Researcher: This site on a DUF2241 domain-containing protein, from Spirochaetota, is mostly helical and mixes small nonpolar side chains with amides and charges. How can an antibody Fv cover the greasy parts while satisfying the polar ones?

The target sequence is: MDPASGETDLTILLANLEPVLSARRYVFHLGGEDLWGPQPPVPWATICEEEGTTYILDTDQADSIGLAYRDQWARITLHIHSSLHAVGLTAAVSGVLATNGISANMVAGYFHDHLFIPFAHAARALGLLKQLGECTNTGREDSNHG

The starting Fv is: VH: QVQLQQSDAELVKPGASVKISCKASGYPVTYDMRHWAKQKPEQGLEWIGYILYFLGAAKYNEKFKGKATLTADKSSSTAYMQLNSLTSEDSAVYFCKRDSLDHWGQGTTLTVSS VL: DIQMTQSPASLSVSVGETVTITCRASENIDLELAWYQQKQGKSPQLLVYAADTLEDGVPSRFSGSGSGTQYSLKINSLQSEDFGSYYCQHYNHTVSTFGGGTRLEIK

A model of the two together, with the target as the first chain:
Amino acid sequence: MDPASGETDLTILLANLEPVLSARRYVFHLGGEDLWGPQPPVPWATICEEEGTTYILDTDQADSIGLAYRDQWARITLHIHSSLHAVGLTAAVSGVLATNGISANMVAGYFHDHLFIPFAHAARALGLLKQLGECTNTGREDSNHG
Amino acid sequence: QVQLQQSDAELVKPGASVKISCKASGYPVTYDMRHWAKQKPEQGLEWIGYILYFLGAAKYNEKFKGKATLTADKSSSTAYMQLNSLTSEDSAVYFCKRDSLDHWGQGTTLTVSS
Amino acid sequence: DIQMTQSPASLSVSVGETVTITCRASENIDLELAWYQQKQGKSPQLLVYAADTLEDGVPSRFSGSGSGTQYSLKINSLQSEDFGSYYCQHYNHTVSTFGGGTRLEIK
């Protein structure tokens, strides 16, 4: 196992992070038996927990079925092309956001990781992730291709 | 309490190099980004660049590439900026800051004089 | 590369007056704008972030506004402690820039 190869892999993953902010707003909702009616919306995600089912809905969906919500969340998708090299990636992304006082809820999809960020912090979170990608790309640009 | 403590003022001759330090306390620095800025007397602020502690990776304003070199030491929670080939145009107050906007170092005055 | 144009460069006013300082970005910066006050010989102090959010402990006579490329800092009923320099900053991007500054002086 080559330590230089592992660090290079993380740097490549971070440089290709490609964070993209969704135009939609989301809510986390604990499902009840009677909330959905005969034609329920298709949630962005459904997470079955022992205490009940968590639904992640966009605000249009939540409004259409009359759900009350207080908190709104933005979604940032990491468009990284290699999920096989996720070692250290989650720690770096979460660590940067946490160091800056930004709450994030990560949901791993088959293809991509998604971050749910308080809506008020969405632009700052996106900027931090872009900065993370930029410095890992630029800081190695001039010397490492020999 | 988050604090950024910078090294003392420097008086140096043209052509020399100087290394300014910025020590962080009150929080873990591993995933922190340390920014640096320059302020010449009677002029505005210029952003120099930032560095990530955990990878030592830095991004520079193009104006400062070759002039400034950013490094960081996680174990001492200290970031450094080296300025090379000093001229009178480098005489300024230099600040470090957190990415959080609300925490600045006290500034380090650099005077380049023959 | 985002350019920040701040105006006016200086302003001579009396205690009790209301002033407005503006920053124009060369492209949309999506509210990623901060305002700082700097007293002579001191480091900048944050007043406003996210274009309109007042930092804790900052007097309510300060307010920020704007969107897109146009942003303003307003100071109602100036106090003697408000004289000094003011800067805007576009932040959270790979090239961060400051406005040229506004020196606020006693008339």

Modeller: The structures and binding effects here are all computed, and none of these binders has been made or measured. Numbering runs sequentially along each chain. Binder residues are marked heavy or light, and unmarked ones belong to the target.

In the starting model, heavy Y31 lies across A91, A92, G95 and V96. Heavy Y50, L52, A57 and K59 gather around C135, and heavy Y50 and D99 hydrogen-bond to Q131. Each variant is compared with the parent sequence, meaning the best design so far.

Researcher: What happens with heavy A58V in CDR-H2 and light H93Q in CDR-L3?

Modeller: Predicted affinity is essentially unchanged, so the parent sequence stays. Heavy 58 only grazes C135 and T138 with either side chain, and light 93 likewise skims Q131. Hydrogen bonds appear elsewhere, from the heavy S100 backbone to N100 and from light N92 to the A123 backbone, without a net benefit.

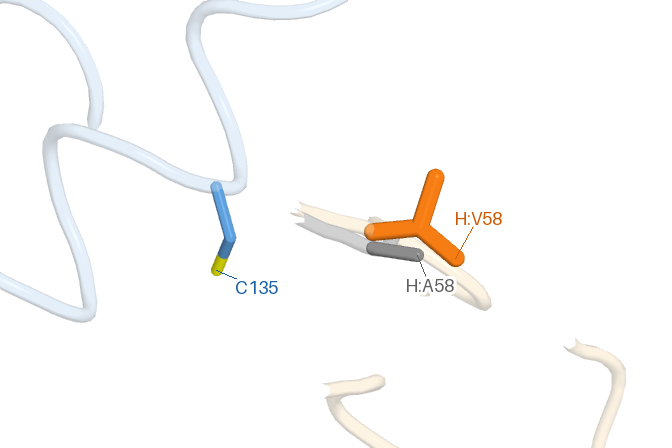
Heavy A58V near C135, with the old side chain gray, the new one orange and the target blue. The close-ups each come from a single predicted structure, whose polar contacts are dashed; the description keeps to bonds found in a majority of the models.

Researcher: And heavy S100Q in CDR-H3 with light N92E in CDR-L3?

Modeller: The pair comes out level in the prediction and is not kept. Both original residues have only glancing contacts, whereas heavy Q100 hydrogen-bonds to Q131 and light E92 forms a salt bridge with K130. Such bonds may barely repay the cost of stripping water from polar groups.

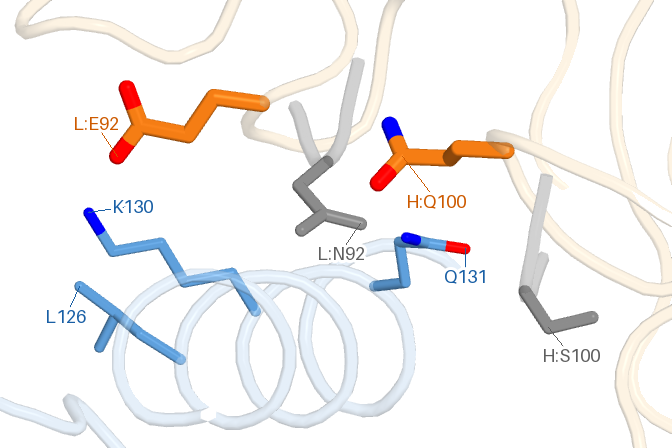
Light N92E and heavy S100Q with L126, K130 and Q131, the old binder overlaid on the new pose.

Researcher: What about heavy Y31F in CDR-H1, with heavy F54I and L55F in CDR-H2?

Modeller: That is computed to be strongly unfavorable, and no reliable pose emerges. In the parent sequence, heavy Y31 covers the A91 to V96 patch, heavy F54 meets A92, and heavy L55 brushes T11 and L14. The replacements remove a hydroxyl, swap a ring for a branched chain and add a ring next door. Altered fit is a plausible cause, but no single replacement can be blamed.

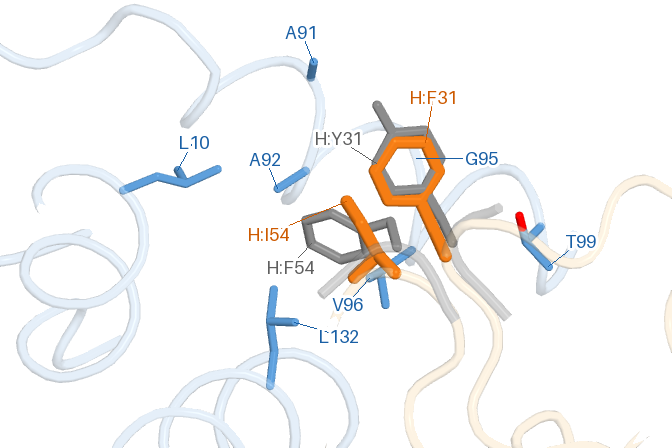
Heavy Y31F and F54I with target residues including A91, A92, G95 and V96.

Researcher: How does heavy L52S in CDR-H2 fare alongside light N92L?

Modeller: Predicted affinity is far lower, and the binder's placement becomes uncertain. Heavy L52 rests against C135, a nonpolar contact that small, polar serine would struggle to supply. Light 92 also becomes greasy beside R124 and Q131. Either change could matter.

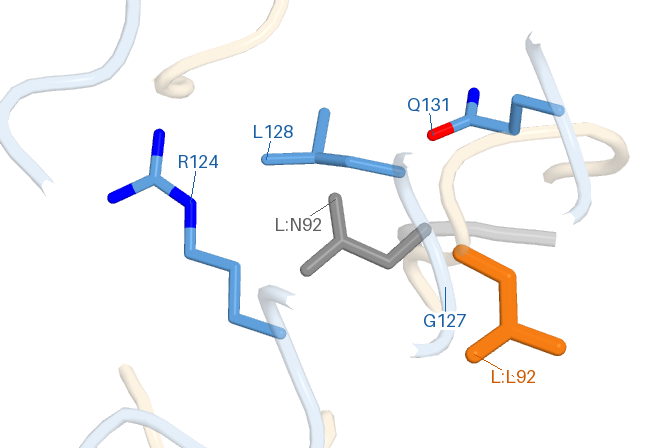
Light N92L with R124, G127, L128 and Q131, overlaid on the earlier pose.

Researcher: Suppose heavy L52D is paired with heavy A57E in the same loop.

Modeller: The variant comes out far behind in the prediction, with no trustworthy pose. Heavy L52 and A57 both lie against C135, and the alanine also meets T136. Burying carboxylates against these uncharged residues would probably be costly.

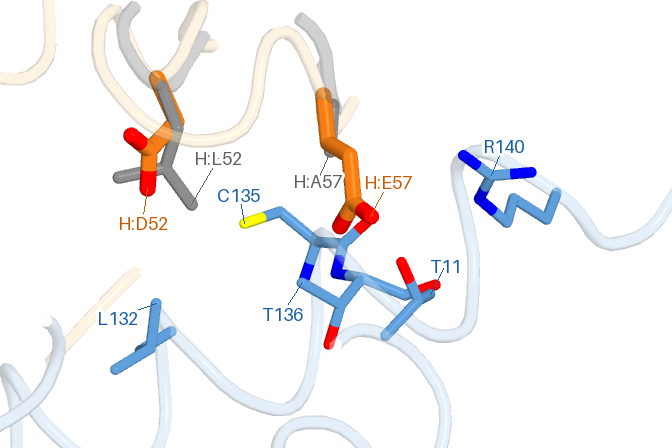
Heavy L52D and A57E with target residues including L132, C135 and T136, overlaid on the earlier pose.

Researcher: What do heavy L52V, F54I and A57N do together?

Modeller: They are computed to be highly unfavorable, leaving the complex poorly defined. The original side chains contact C135, A92 and T136. Valine is nonpolar but shorter than leucine, isoleucine branches close to the backbone, and asparagine is larger and more polar than alanine. Shape may count here as well as greasiness, though the effects cannot be separated.

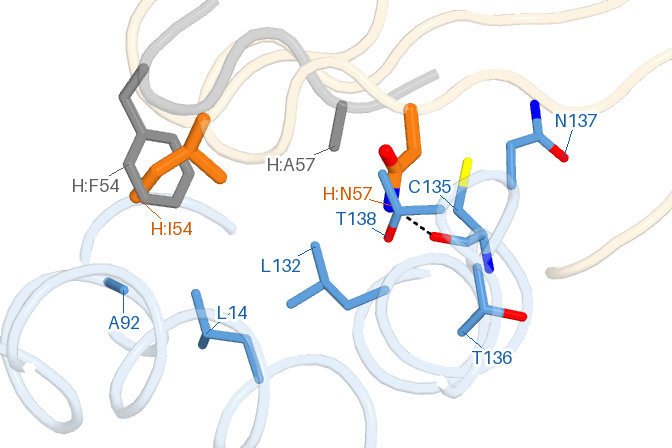
Heavy A57N and F54I with target residues including A92, C135 and T136.

Researcher: How about heavy P28D in CDR-H1 and heavy D99E in CDR-H3?

Modeller: Predicted affinity is higher, and this becomes the parent sequence. Heavy E99 keeps the hydrogen bond to Q131 and, being one methylene longer, also lies against N100 and L128. Heavy 28 makes no consistent target contact before or after. The glutamate's reach is the likelier explanation, although it is not isolated.

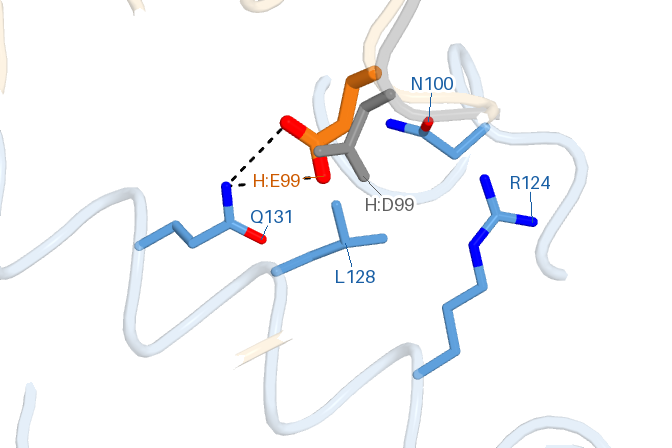
Heavy D99E with N100, R124, L128 and Q131.

Researcher: On that background, what about heavy D32E in CDR-H1 with heavy L52G?

Modeller: The prediction puts it well behind, without a dependable pose. Heavy D32 sits against T99, where a longer acid might not fit. Glycine removes the heavy 52 side chain that meets C135 and may also loosen the loop.

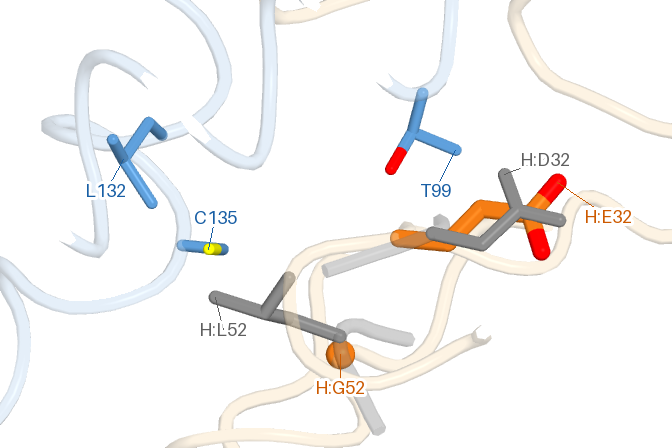
Heavy D32E and L52G with T99, L132 and C135, overlaid on the earlier pose.

Researcher: And heavy L55I with heavy E99R?

Modeller: Predicted affinity is much lower, and the model cannot place the binder with confidence. Heavy L55 only skims T11, L14 and T136, whereas heavy E99 engages N100, L128 and Q131. Arginine would put a bulky positive group near R124, which makes it the stronger suspect, though the isoleucine may contribute.

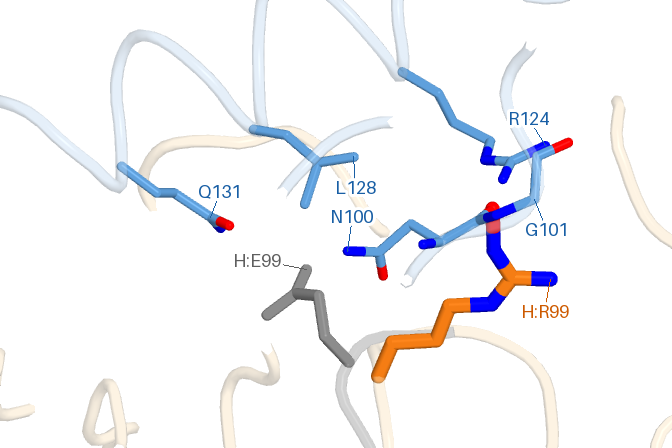
Heavy E99R with target residues including N100, R124, L128 and Q131.

Researcher: What follows from heavy Y31S, heavy L52P and, in CDR-L3, light T94P?

Modeller: The combination is computed to be very unfavorable, and its binding mode is unresolved. Serine cannot cover the A91 to V96 patch as a tyrosine ring does. The prolines replace residues that meet C135 and E134, respectively, and could distort both loops.

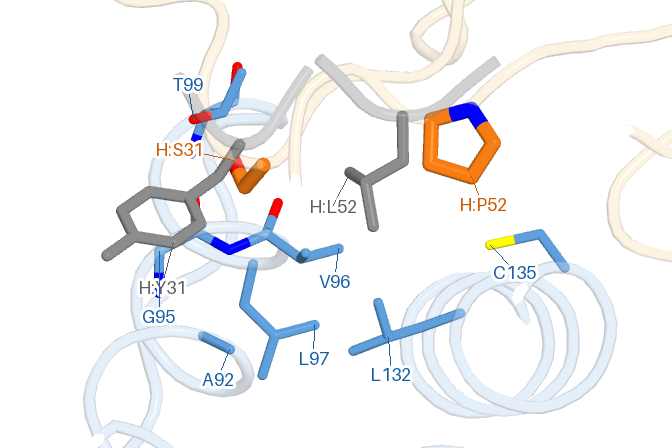
Heavy Y31S and L52P with target residues including A92, V96 and C135, overlaid on the earlier pose.

Researcher: What about heavy F54L together with heavy S100K?

Modeller: This comes out ahead in the prediction, and both replacements carry forward. Heavy K100 retains the backbone hydrogen bond to N100 and adds side-chain contact with it. Heavy L54 gives up the ring's packing against L14 and A92, merely brushing L10 and A92.

Elsewhere, heavy E99 gains a salt bridge with R124, light Y91 settles against R124, and heavy L52 takes over L132 from heavy M33. Heavy R98 loses its hydrogen bond to the T99 backbone. The benefit may come from this wider resettling.

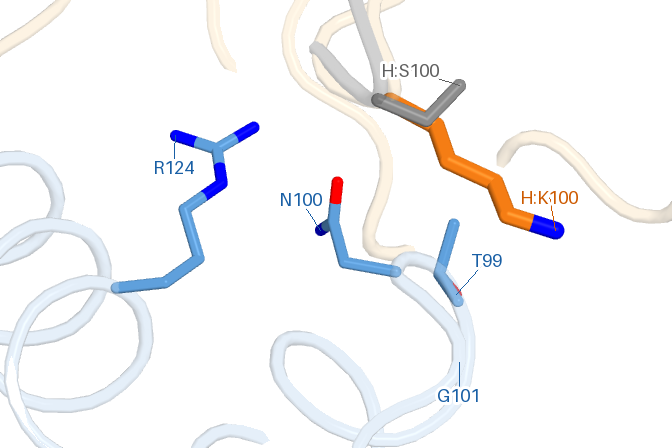
Heavy S100K with T99, N100, G101 and R124.

Researcher: How do heavy L54D, A58R and K59V, all in CDR-H2, compare?

Modeller: Predicted affinity is sharply lower, with no credible pose. Valine cannot reproduce heavy K59's salt bridge with E134. Aspartate brings charge near nonpolar L10 and A92, and arginine adds bulk where alanine grazes C135. Any of these could be responsible.

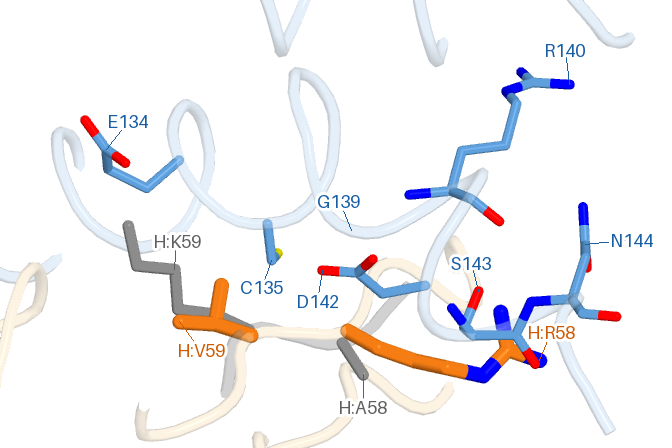
Heavy K59V and A58R with target residues including E134, C135 and R140, overlaid on the earlier pose.

Researcher: And heavy E99Y with light N92S?

Modeller: That variant falls far behind in the prediction. Heavy Y99 lies against G127, L128 and Q131, but the glutamate's salt bridge with R124 and its hydrogen bonds are gone. Heavy K100 also loses N100, while light S92 merely approaches K130. New contacts, including a hydrogen bond from heavy H35 to Q131, evidently do not compensate. The lost polar network is the likely cause.

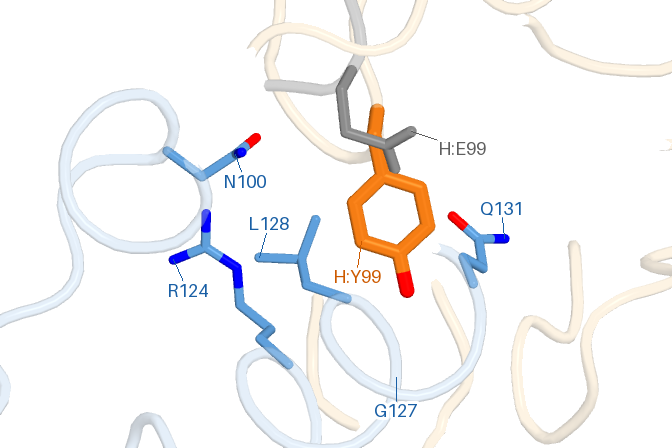
Heavy E99Y with N100, R124, G127, L128 and Q131.

Researcher: What about heavy R34M in CDR-H1, heavy G56N in CDR-H2 and light L31N in CDR-L1?

Modeller: The set is computed to be favorable and is adopted. None of these positions contacts the target consistently, before or after. Light E32 gains packing against A123 and R124, and light T94 replaces light H93 against E134. An indirect effect on the loops is possible, but the contacts do not explain the gain.

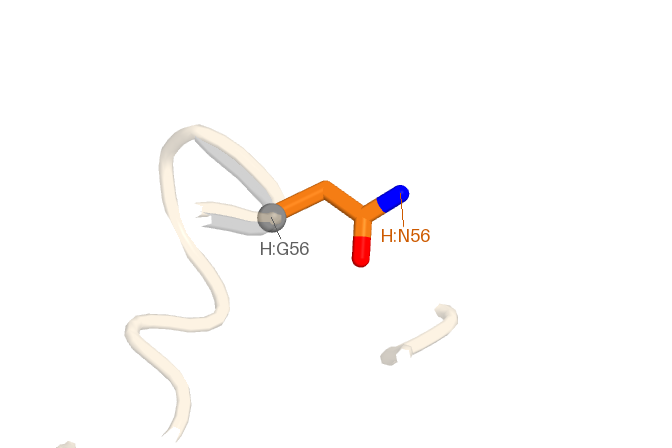
Heavy G56N, with no target residue close enough to be drawn.

Researcher: Which design is best overall?

Modeller: That last variant, which carries heavy P28D, R34M, F54L, G56N, D99E and S100K, plus light L31N. Its predicted affinity is far higher than the starting design's, and its interface is modelled with confidence.

Its sequence is: VH: QVQLQQSDAELVKPGASVKISCKASGYDVTYDMMHWAKQKPEQGLEWIGYILYLLNAAKYNEKFKGKATLTADKSSSTAYMQLNSLTSEDSAVYFCKREKLDHWGQGTTLTVSS VL: DIQMTQSPASLSVSVGETVTITCRASENIDNELAWYQQKQGKSPQLLVYAADTLEDGVPSRFSGSGSGTQYSLKINSLQSEDFGSYYCQHYNHTVSTFGGGTRLEIK

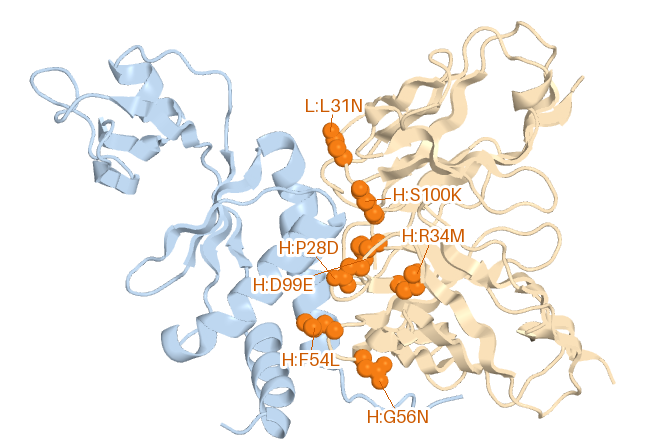
The whole final complex, with the target pale blue, the binder pale orange and side chains that differ from the start as orange spheres.

Researcher: So what does this target want from a binder?

Modeller: The predictions favor a tyrosine ring at heavy 31 over the A91 to V96 patch, with heavy D32 against T99. Around C135 they favor heavy Y50, which hydrogen-bonds to the Q131 backbone, leucine at heavy 52, a small alanine at heavy 57 and lysine at heavy 59 to pair with E134. At the edges, heavy L55 meets E7, L10 and T11, and framework heavy K65 pairs with E141.

On the polar side, they favor glutamate at heavy 99, long enough to reach both R124 and Q131, and lysine at heavy 100 against N100. Light E32, Y91 and N92 complete the enclosure of R124.

They argue against shrinking or charging heavy 52, adding polar bulk at heavy 57, altering heavy Y31, and removing the charges that pair with R124 and E134. Since replacements always come in groups, those warnings remain inferences for any single position.